User: The target is a bacterial ferritin-like domain-containing protein.

Target sequence: MSFSIDRYKEESRKLDTTGVEWHKVRDYPLSKGDLFFLHYAMDVENHVPLYLSHLLVTRACMNPVITTFLSLWAYEELWHGENLSRFLVEYGIQLDNDTRIRNLRSDIGISNSFSILSTMAASWALDDFAALYLSIGACNELSTATAYGALARKCQHPVLQDLLARIQKDERRHFAFYFNSAKDWMTDSPRAQWVARIGMKFFWQVVGQGLKTQEEVDAISLYLFDDEEGKRDVETIDEKMGRLPGLSGIRLMTRAREDARRRNAQDPAWGWRLIDNEEWAKKSVAGGTRLYKGQLVGTAGFAESEELA

Starting minibinder: MSDEELSRQFFETFAARFEKWLRENPDATKGEKRAELFKLFAEEVAKFPPSIGDNPANVPQFDRIADLL

Folding the sequences together gives this model.
Amino acid sequence: MSFSIDRYKEESRKLDTTGVEWHKVRDYPLSKGDLFFLHYAMDVENHVPLYLSHLLVTRACMNPVITTFLSLWAYEELWHGENLSRFLVEYGIQLDNDTRIRNLRSDIGISNSFSILSTMAASWALDDFAALYLSIGACNELSTATAYGALARKCQHPVLQDLLARIQKDERRHFAFYFNSAKDWMTDSPRAQWVARIGMKFFWQVVGQGLKTQEEVDAISLYLFDDEEGKRDVETIDEKMGRLPGLSGIRLMTRAREDARRRNAQDPAWGWRLIDNEEWAKKSVAGGTRLYKGQLVGTAGFAESEELA
Amino acid sequence: MSDEELSRQFFETFAARFEKWLRENPDATKGEKRAELFKLFAEEVAKFPPSIGDNPANVPQFDRIADLL
């Protein structure tokens, strides 16, 4: 199946929520795990520009097909974050999306800037780093779509299931672009394949891991992927990624799941205490959600973001 | 030299450089380790011909380096 950027351009639009029954959102229950995941997913979707910056500093930015896609991708992802935020507000969560975004971004600051500079310096020497970042994009879109599917099967909320299915449709389109672009860079390029394989092994992070603590990341894995169906889900992600030239046998999501389970075996409260604590729900009130590193940021005239800036 | 030998040489050099840096920087944060590994990776990849592909014999070296992060 060939990808057509011209067709993509013609079909790109903000998420279509026509017919979503927003007025029924409060009619169905959500578990603490569902709410934890929705806050996590909203934060990830709202921080696409931070992920985009790493791709833009590679030489992939010289390809007008890739930059056209990236513009449309960032636009489409904006509406995923907006609609997850809306869903939480309709459910009754007191949430100021702009304030939450500002607080989370202030915690990332200088560390992210140094990461971008390192990537830019390396990419000037080697076109091959574009293959790495396109492969990272493919894995992230696939894992996000898989996570939304897992939540949709797990939750008892028909309106949420409808919204997630609409978002997944966009995620499949995003995956197709990233995957086929990575494939084009890697086909007949043994060094690009090496850069991508080694780079994915060492530098790929589970979606949200630059923004969230390891315990928060593991909580998502334990909630969504701990059972046999979740094991098959992560294996399917790795199998699909393994179809890229040079990536056969890659075990990224499988290892991430194994690591979360290992930490939980060593500490049965690991991850689950974040879900059960309800601190993330309290952190959603106006004036900023304090999900930074899984710890409540104090309100007694002190803000961790001022300290980290 | 064969592609297999060049690939082994790449990994031996890359792993040795990272392990040496770790010994010299025992208090490095995870972020500092990732930045150094990225730098070393870019430097070593640049020294090898583009025709070198992945070699399954290097899987144990992948795992060892990953565990050091």
């Amino acid at each position: 199946m060939s990808f057509s950027i011209d067709r993509y351009k013609e079909e790109s639009r903000k998420l279509d929520t026509t017919g979503v029954e927003w007025h029924k959102v409060r009619d169905y229950p959500l578990s603490k795990g569902d709410l934890f995941f929705l806050h996590y997913a909203m934060d990830v979707e709202n921080h696409v520009p931070l992920y985009l910056s790493h791709l833009l500093v590679t030489r992939a930015c010289m390809n007008p097909v890739i930059t056209t896609f990236l513009s449309l991708w960032a636009y489409e992802e904006l509406w995923h974050g907006e609609n997850l935020s809306r869903f939480l507000v309709e459910y009754g969560i007191q949430l100021d999306n702009d304030t939450r975004i500002r607080n989370l971004r202030s915690d990332i600051g200088i560390s992210n800037s140094f990461s971008i500079l390192s990537t830019m310096a390396a990419s000037w020497a080697l076109d091959d780093f574009a293959a790495l970042y396109l492969s990272i994009g493919a894995c992230n879109e696939l894992s996000t779509a898989t996570a939304y599917g897992a939540l949709a099967r797990k939750c008892q909320h028909p309106v949420l299931q409808d919204l997630l299915a609409r978002i997944q449709k966009d995620e499949r389109r995003h995956f197709a672009f990233y995957f086929n672009s990575a494939k084009d860079w890697m086909t007949d390029s043994p060094r690009a394949q090496w850069v991508a394989r080694i780079g994915m092994k060492f530098f790929w992070q589970v979606v949200g891991q630059g923004l969230k603590t390891q315990e928060e990341v593991d909580a998502i894995s334990l909630y969504l992927f701990d059972d046999e169906e979740g094991k098959r889900d992560v294996e399917t992600i790795d199998e699909k990624m393994g179809r890229l030239p040079g990536l056969s046998g890659i075990r990224l999501m499988t290892r991430a799941r194994e690591d979360a389970r290992r930490r939980n075996a060593q500490d049965p409260a690991w991850g689950w205490r974040l879900i059960d604590n309800e601190e993330w729900a309290k952190k959603s009130v106006a004036g900023g959600t304090r999900l930074y590193k899984g710890q409540l940021v104090g309100t007694a005239g002190f803000a961790e973001s001022e300290e980290l800036a | 030299m064969s592609d297999e030998e060049l690939s082994r040489q790449f990994f031996e050099t890359f792993a040795a450089r990272f392990e040496k840096w770790l010994r010299e920087n025992p208090d490095a944060t995870k972020g500092e380790k990732r930045a150094e590994l990225f730098k070393l990776f870019a430097e070593e990849v640049a020294k090898f011909p583009p025709s070198i592909g992945d070699n399954p014999a290097n899987v144990p070296q992948f795992d060892r380096i990953a565990d050091l992060l």

Reply: All structures and outcomes here are computed, not measured, with each effect judged by comparing predicted interfaces.

User: What does I65→Y do to the binder?

Reply: I65, in helix 3, rests against target F202. The model finds this variant about as likely to bind as the start, which remains the baseline. The tyrosine cannot be placed reliably, so its contacts are unknown.

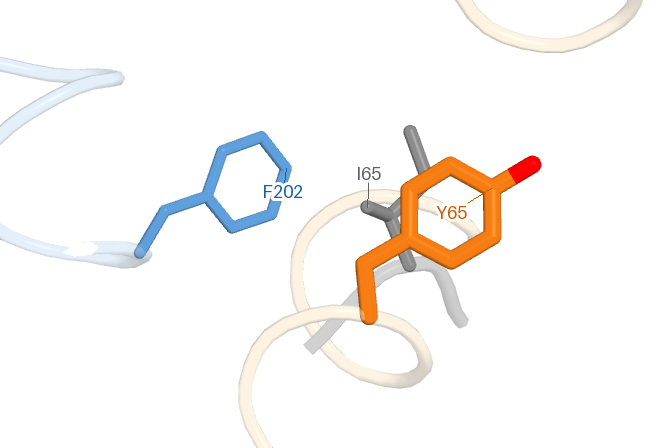
Binder change I65→Y beside target F202, with the old side chain gray, the new one orange and the target blue. The close-ups each come from a single predicted structure, whose polar contacts are dashed; the description keeps to bonds found in a majority of the models.

User: What about D54→P + P56→E + V59→D?

Reply: Binder loop residue D54 forms a salt bridge with target R197, while P56 and V59 in helix 3 have no steady partners. The variant is far more likely to bind, by the model, and becomes the baseline. P54 lies against target Q193, W194 and G246; E56 touches target R197 and hydrogen-bonds to S248; D59 pairs with target R197 and K201. An acid between two basic side chains plausibly helps, though no single change can take the credit.

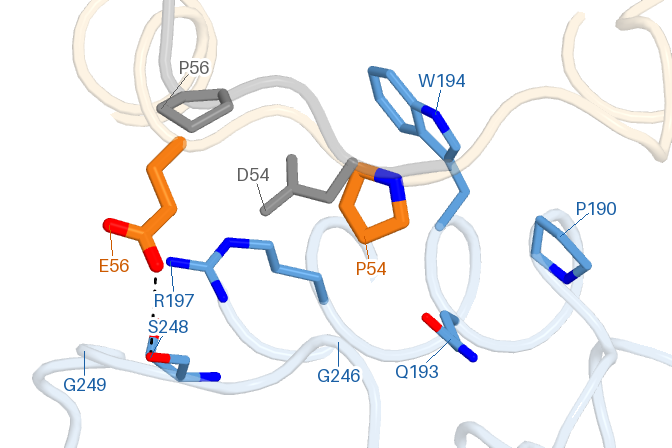
D54→P and P56→E near target Q193, W194, R197 and S248.

User: And P54→F?

Reply: The proline contacts target Q193, W194 and G246. Predicted binding hardly shifts, so P54 stays. Phenylalanine meets target W194, R197 and I198, apparently trading one adequate contact patch for another.

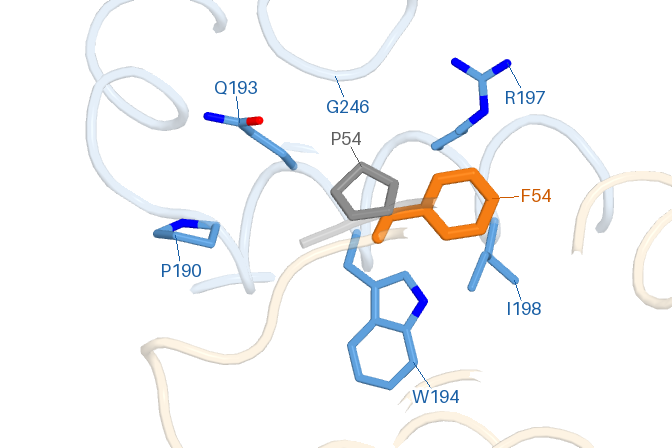
P54→F with target Q193, W194, R197 and I198.

User: How does F38→T fare?

Reply: From helix 2, F38 reaches target T119, A122, F129, Y133 and F203. The model rates binding less likely, and the baseline holds. Threonine touches only target S118 and F203, and is probably too small and polar for this largely hydrophobic patch.

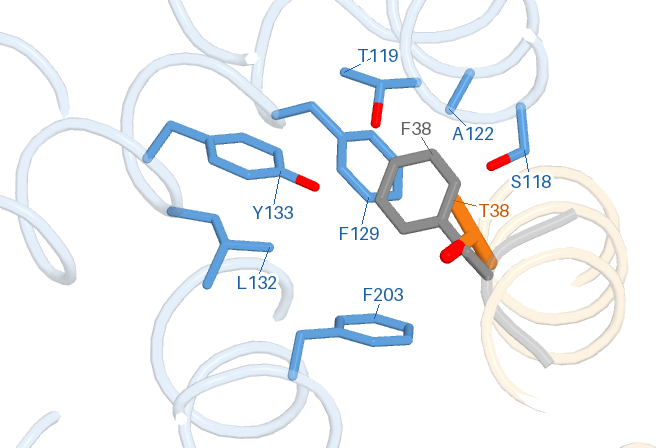
F38→T among target S118, T119, A122, F129, Y133 and F203.

User: What happens with S51→G + D59→G + A66→S?

Reply: Binder loop residue S51 grazes target P190, D59 pairs with target R197 and K201, and A66 in helix 3 sits on target F202. Binding becomes far less likely in the prediction, so none of these is kept. The new residues have no dependable modelled position. Lost salt bridges or a helix loosened by glycine could contribute, but the effects cannot be separated.

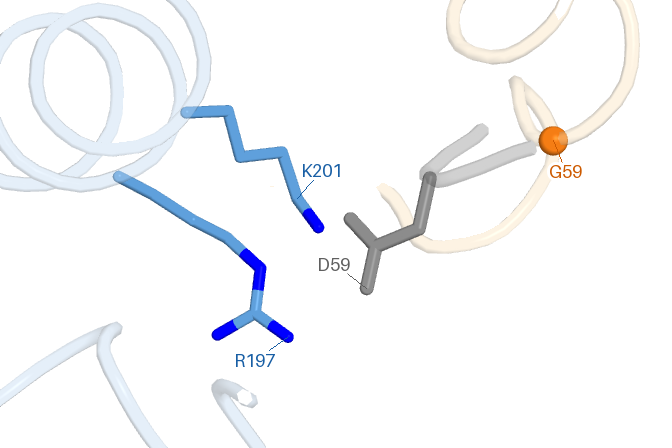
D59→G, overlaid on the baseline's pose, with target R197 and K201.

User: What about F38→I?

Reply: This replaces the ring lying against target T119, A122, F129, Y133 and F203. By the model, the variant is less likely to bind, and F38 stays. Like threonine, isoleucine reaches only target S118 and F203, suggesting that hydrophobicity is insufficient without the ring's size and shape.

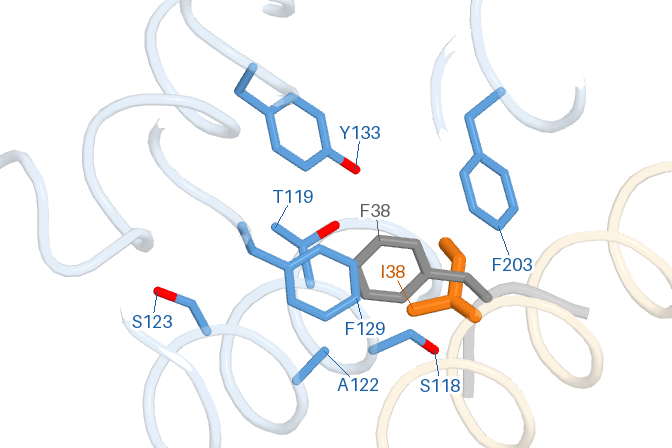
F38→I among target S118, T119, A122, F129, Y133 and F203.

User: And R34→Q + S51→W + F62→M?

Reply: R34, in binder helix 2, hydrogen-bonds to target Q205 and the F203 backbone. S51 brushes target P190, and F62 in helix 3 covers target I198 and F202. The predicted chance of binding falls, leaving the baseline in place. Q34 and W51 only skim the old partners, while M62 keeps its predecessor's and adds target K201. Losing the arginine's hydrogen bonds is a plausible cause, although this variant does not isolate it.

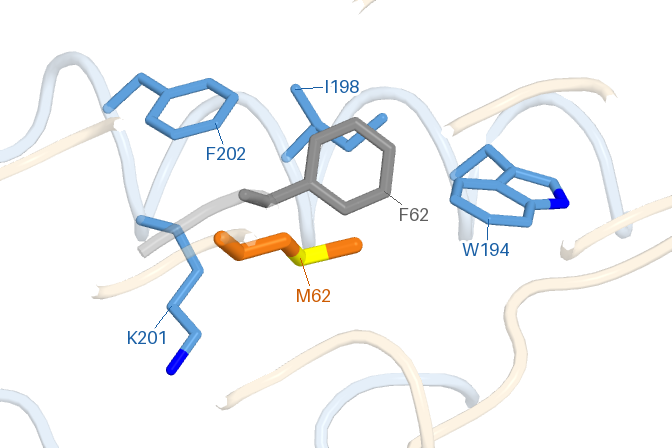
F62→M beside target W194, I198, K201 and F202.

User: What does A66→G do?

Reply: The alanine's methyl group rests on target F202. The variant is less likely to bind, according to the model, so A66 is retained. Glycine scarcely reaches that ring, and its flexibility may also destabilize helix 3.

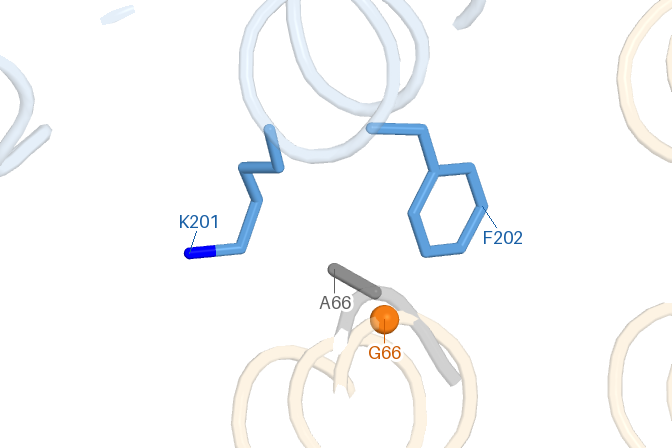
A66→G near target K201 and F202.

User: How about F41→P?

Reply: F41, in helix 2, nestles among target F129, V195, I198, G199, F202 and F203. Modelled binding is far less likely, and the change is dropped. Proline retains only target I198. It probably both empties a hydrophobic pocket and disrupts the helix.

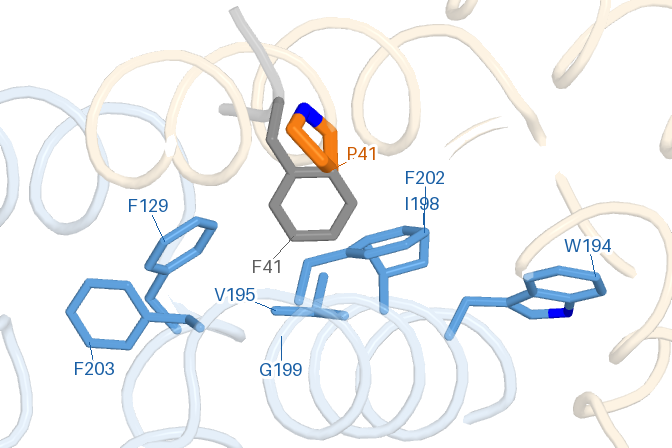
F41→P among target F129, V195, I198, F202 and F203.

User: What comes of F62→I?

Reply: F62 leans on target I198 and F202. The model makes this variant far more likely to bind, and it becomes the baseline. Isoleucine keeps both partners and adds target R197 and K201. In helix 1, binder F10 and F11 gain contact with target I198, and F11 also with target W194. The compact, branched side chain may let the helices settle more snugly, despite lost backbone hydrogen bonds to target R191.

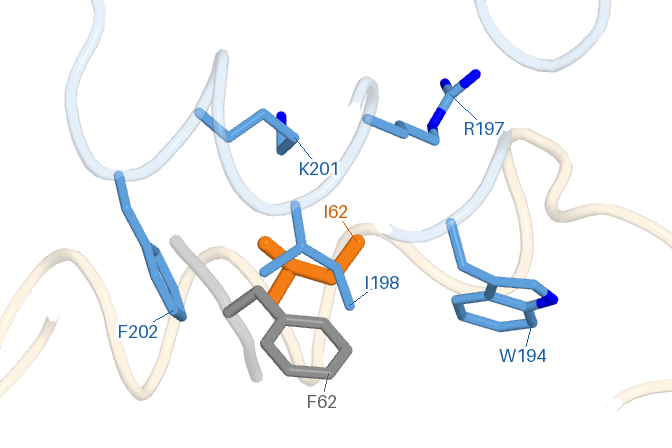
F62→I with target W194, R197, I198, K201 and F202.

User: And I65→F?

Reply: I65 still contacts target F202. This variant is predicted to be far less likely to bind, so isoleucine stays. Phenylalanine touches the same residue, while some helix 1 contacts shift. The contacts do not clearly explain the drop, and bulk alone is a doubtful reason, since tyrosine makes little difference in the starting design.

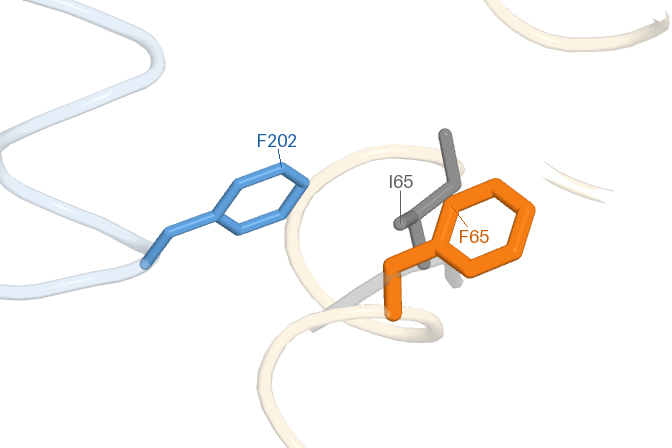
I65→F beside target F202.

User: What about F14→L?

Reply: F14, in helix 1, also meets target F202. Binding is more likely by the model, and L14 joins the baseline. Leucine preserves that contact, and binder F41 now touches target F202 too. The smaller side chain may leave its neighbors room to fit around the ring.

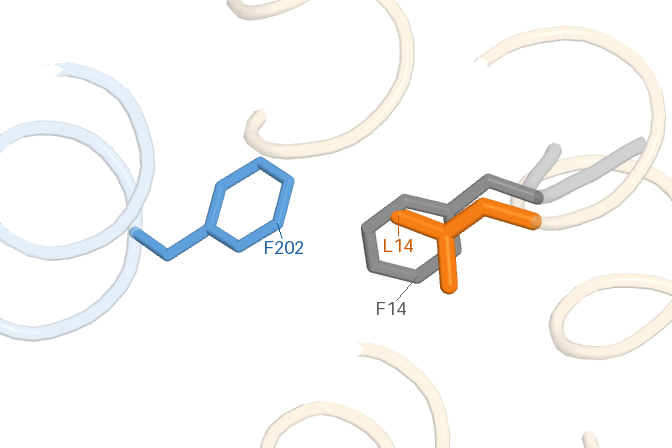
F14→L beside target F202.

User: How does D59→Y turn out?

Reply: In this baseline, D59 forms a salt bridge with target R197 and lies against K201. The model judges the variant less likely to bind, so D59 remains. Tyrosine touches and hydrogen-bonds to target R197 but carries no charge, which suggests that this basic patch prefers an acid.

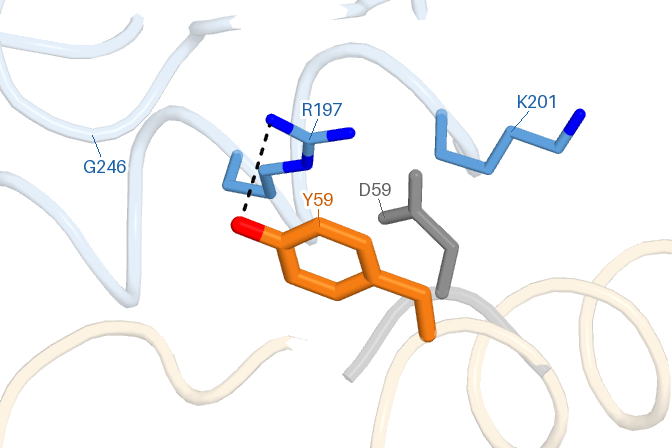
D59→Y near target R197, K201 and G246.

User: And F41→S?

Reply: F41 fills the site lined by target F129, V195, I198, G199, F202 and F203. The predicted likelihood of binding drops sharply, and the baseline stands. Serine merely grazes target F202. Because it disturbs a helix less than proline does, the missing ring probably matters in both variants.

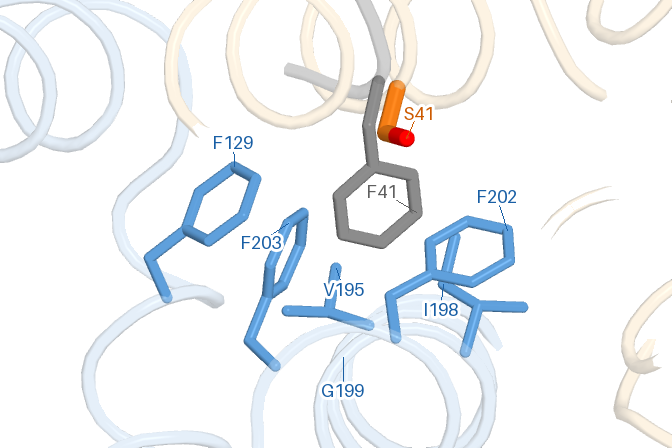
F41→S among target F129, V195, I198, F202 and F203.

User: What does E56→R do?

Reply: E56 lies against the target loop at S248 and G249. The variant is about equally likely to bind, by the model, and E56 is kept. Arginine brings a positive charge near target R197 without evident cost, perhaps because its flexible side chain can turn toward solvent.

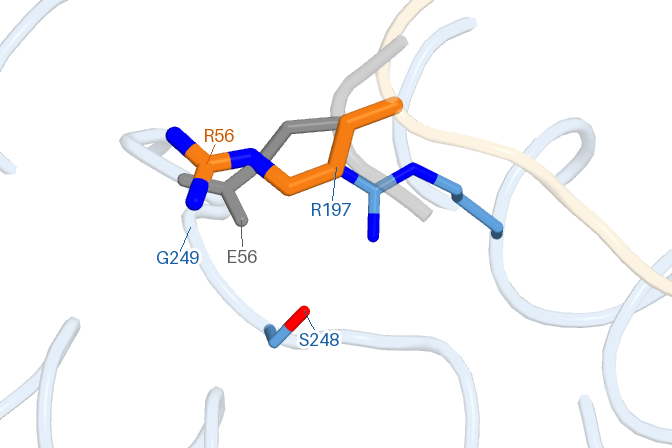
E56→R near target R197, S248 and G249.

User: Which design ranks highest overall?

Reply: The one carrying F14→L + D54→P + P56→E + V59→D + F62→I. It has a confidently predicted interface and, by the model, is far more likely to bind than the start.

Its sequence: MSDEELSRQFFETLAARFEKWLRENPDATKGEKRAELFKLFAEEVAKFPPSIGPNEANDPQIDRIADLL

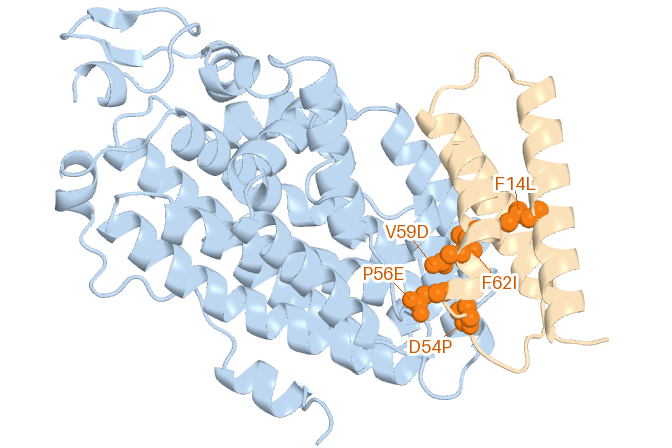
The whole final complex, with the target pale blue, the binder pale orange and side chains that differ from the start as orange spheres.

User: What does this target want from a binder?

Reply: The predictions favor a closely fitted hydrophobic face over target F129, W194, I198, F202 and F203. On the binder, that means large aromatic rings at 38 and especially 41, but aliphatic side chains around target F202: leucine at 14, isoleucine at 62 and 65, and alanine at 66. They also favor an acid at binder position 59, facing target R197 and K201, and possibly the hydrogen bonds of binder R34. Binder positions 54 and 56 appear more tolerant.

The predictions argue against shrinking binder residues 38 or 41, putting phenylalanine at 14, 62 or 65, using glycine at 66, or giving up the negative charge at 59.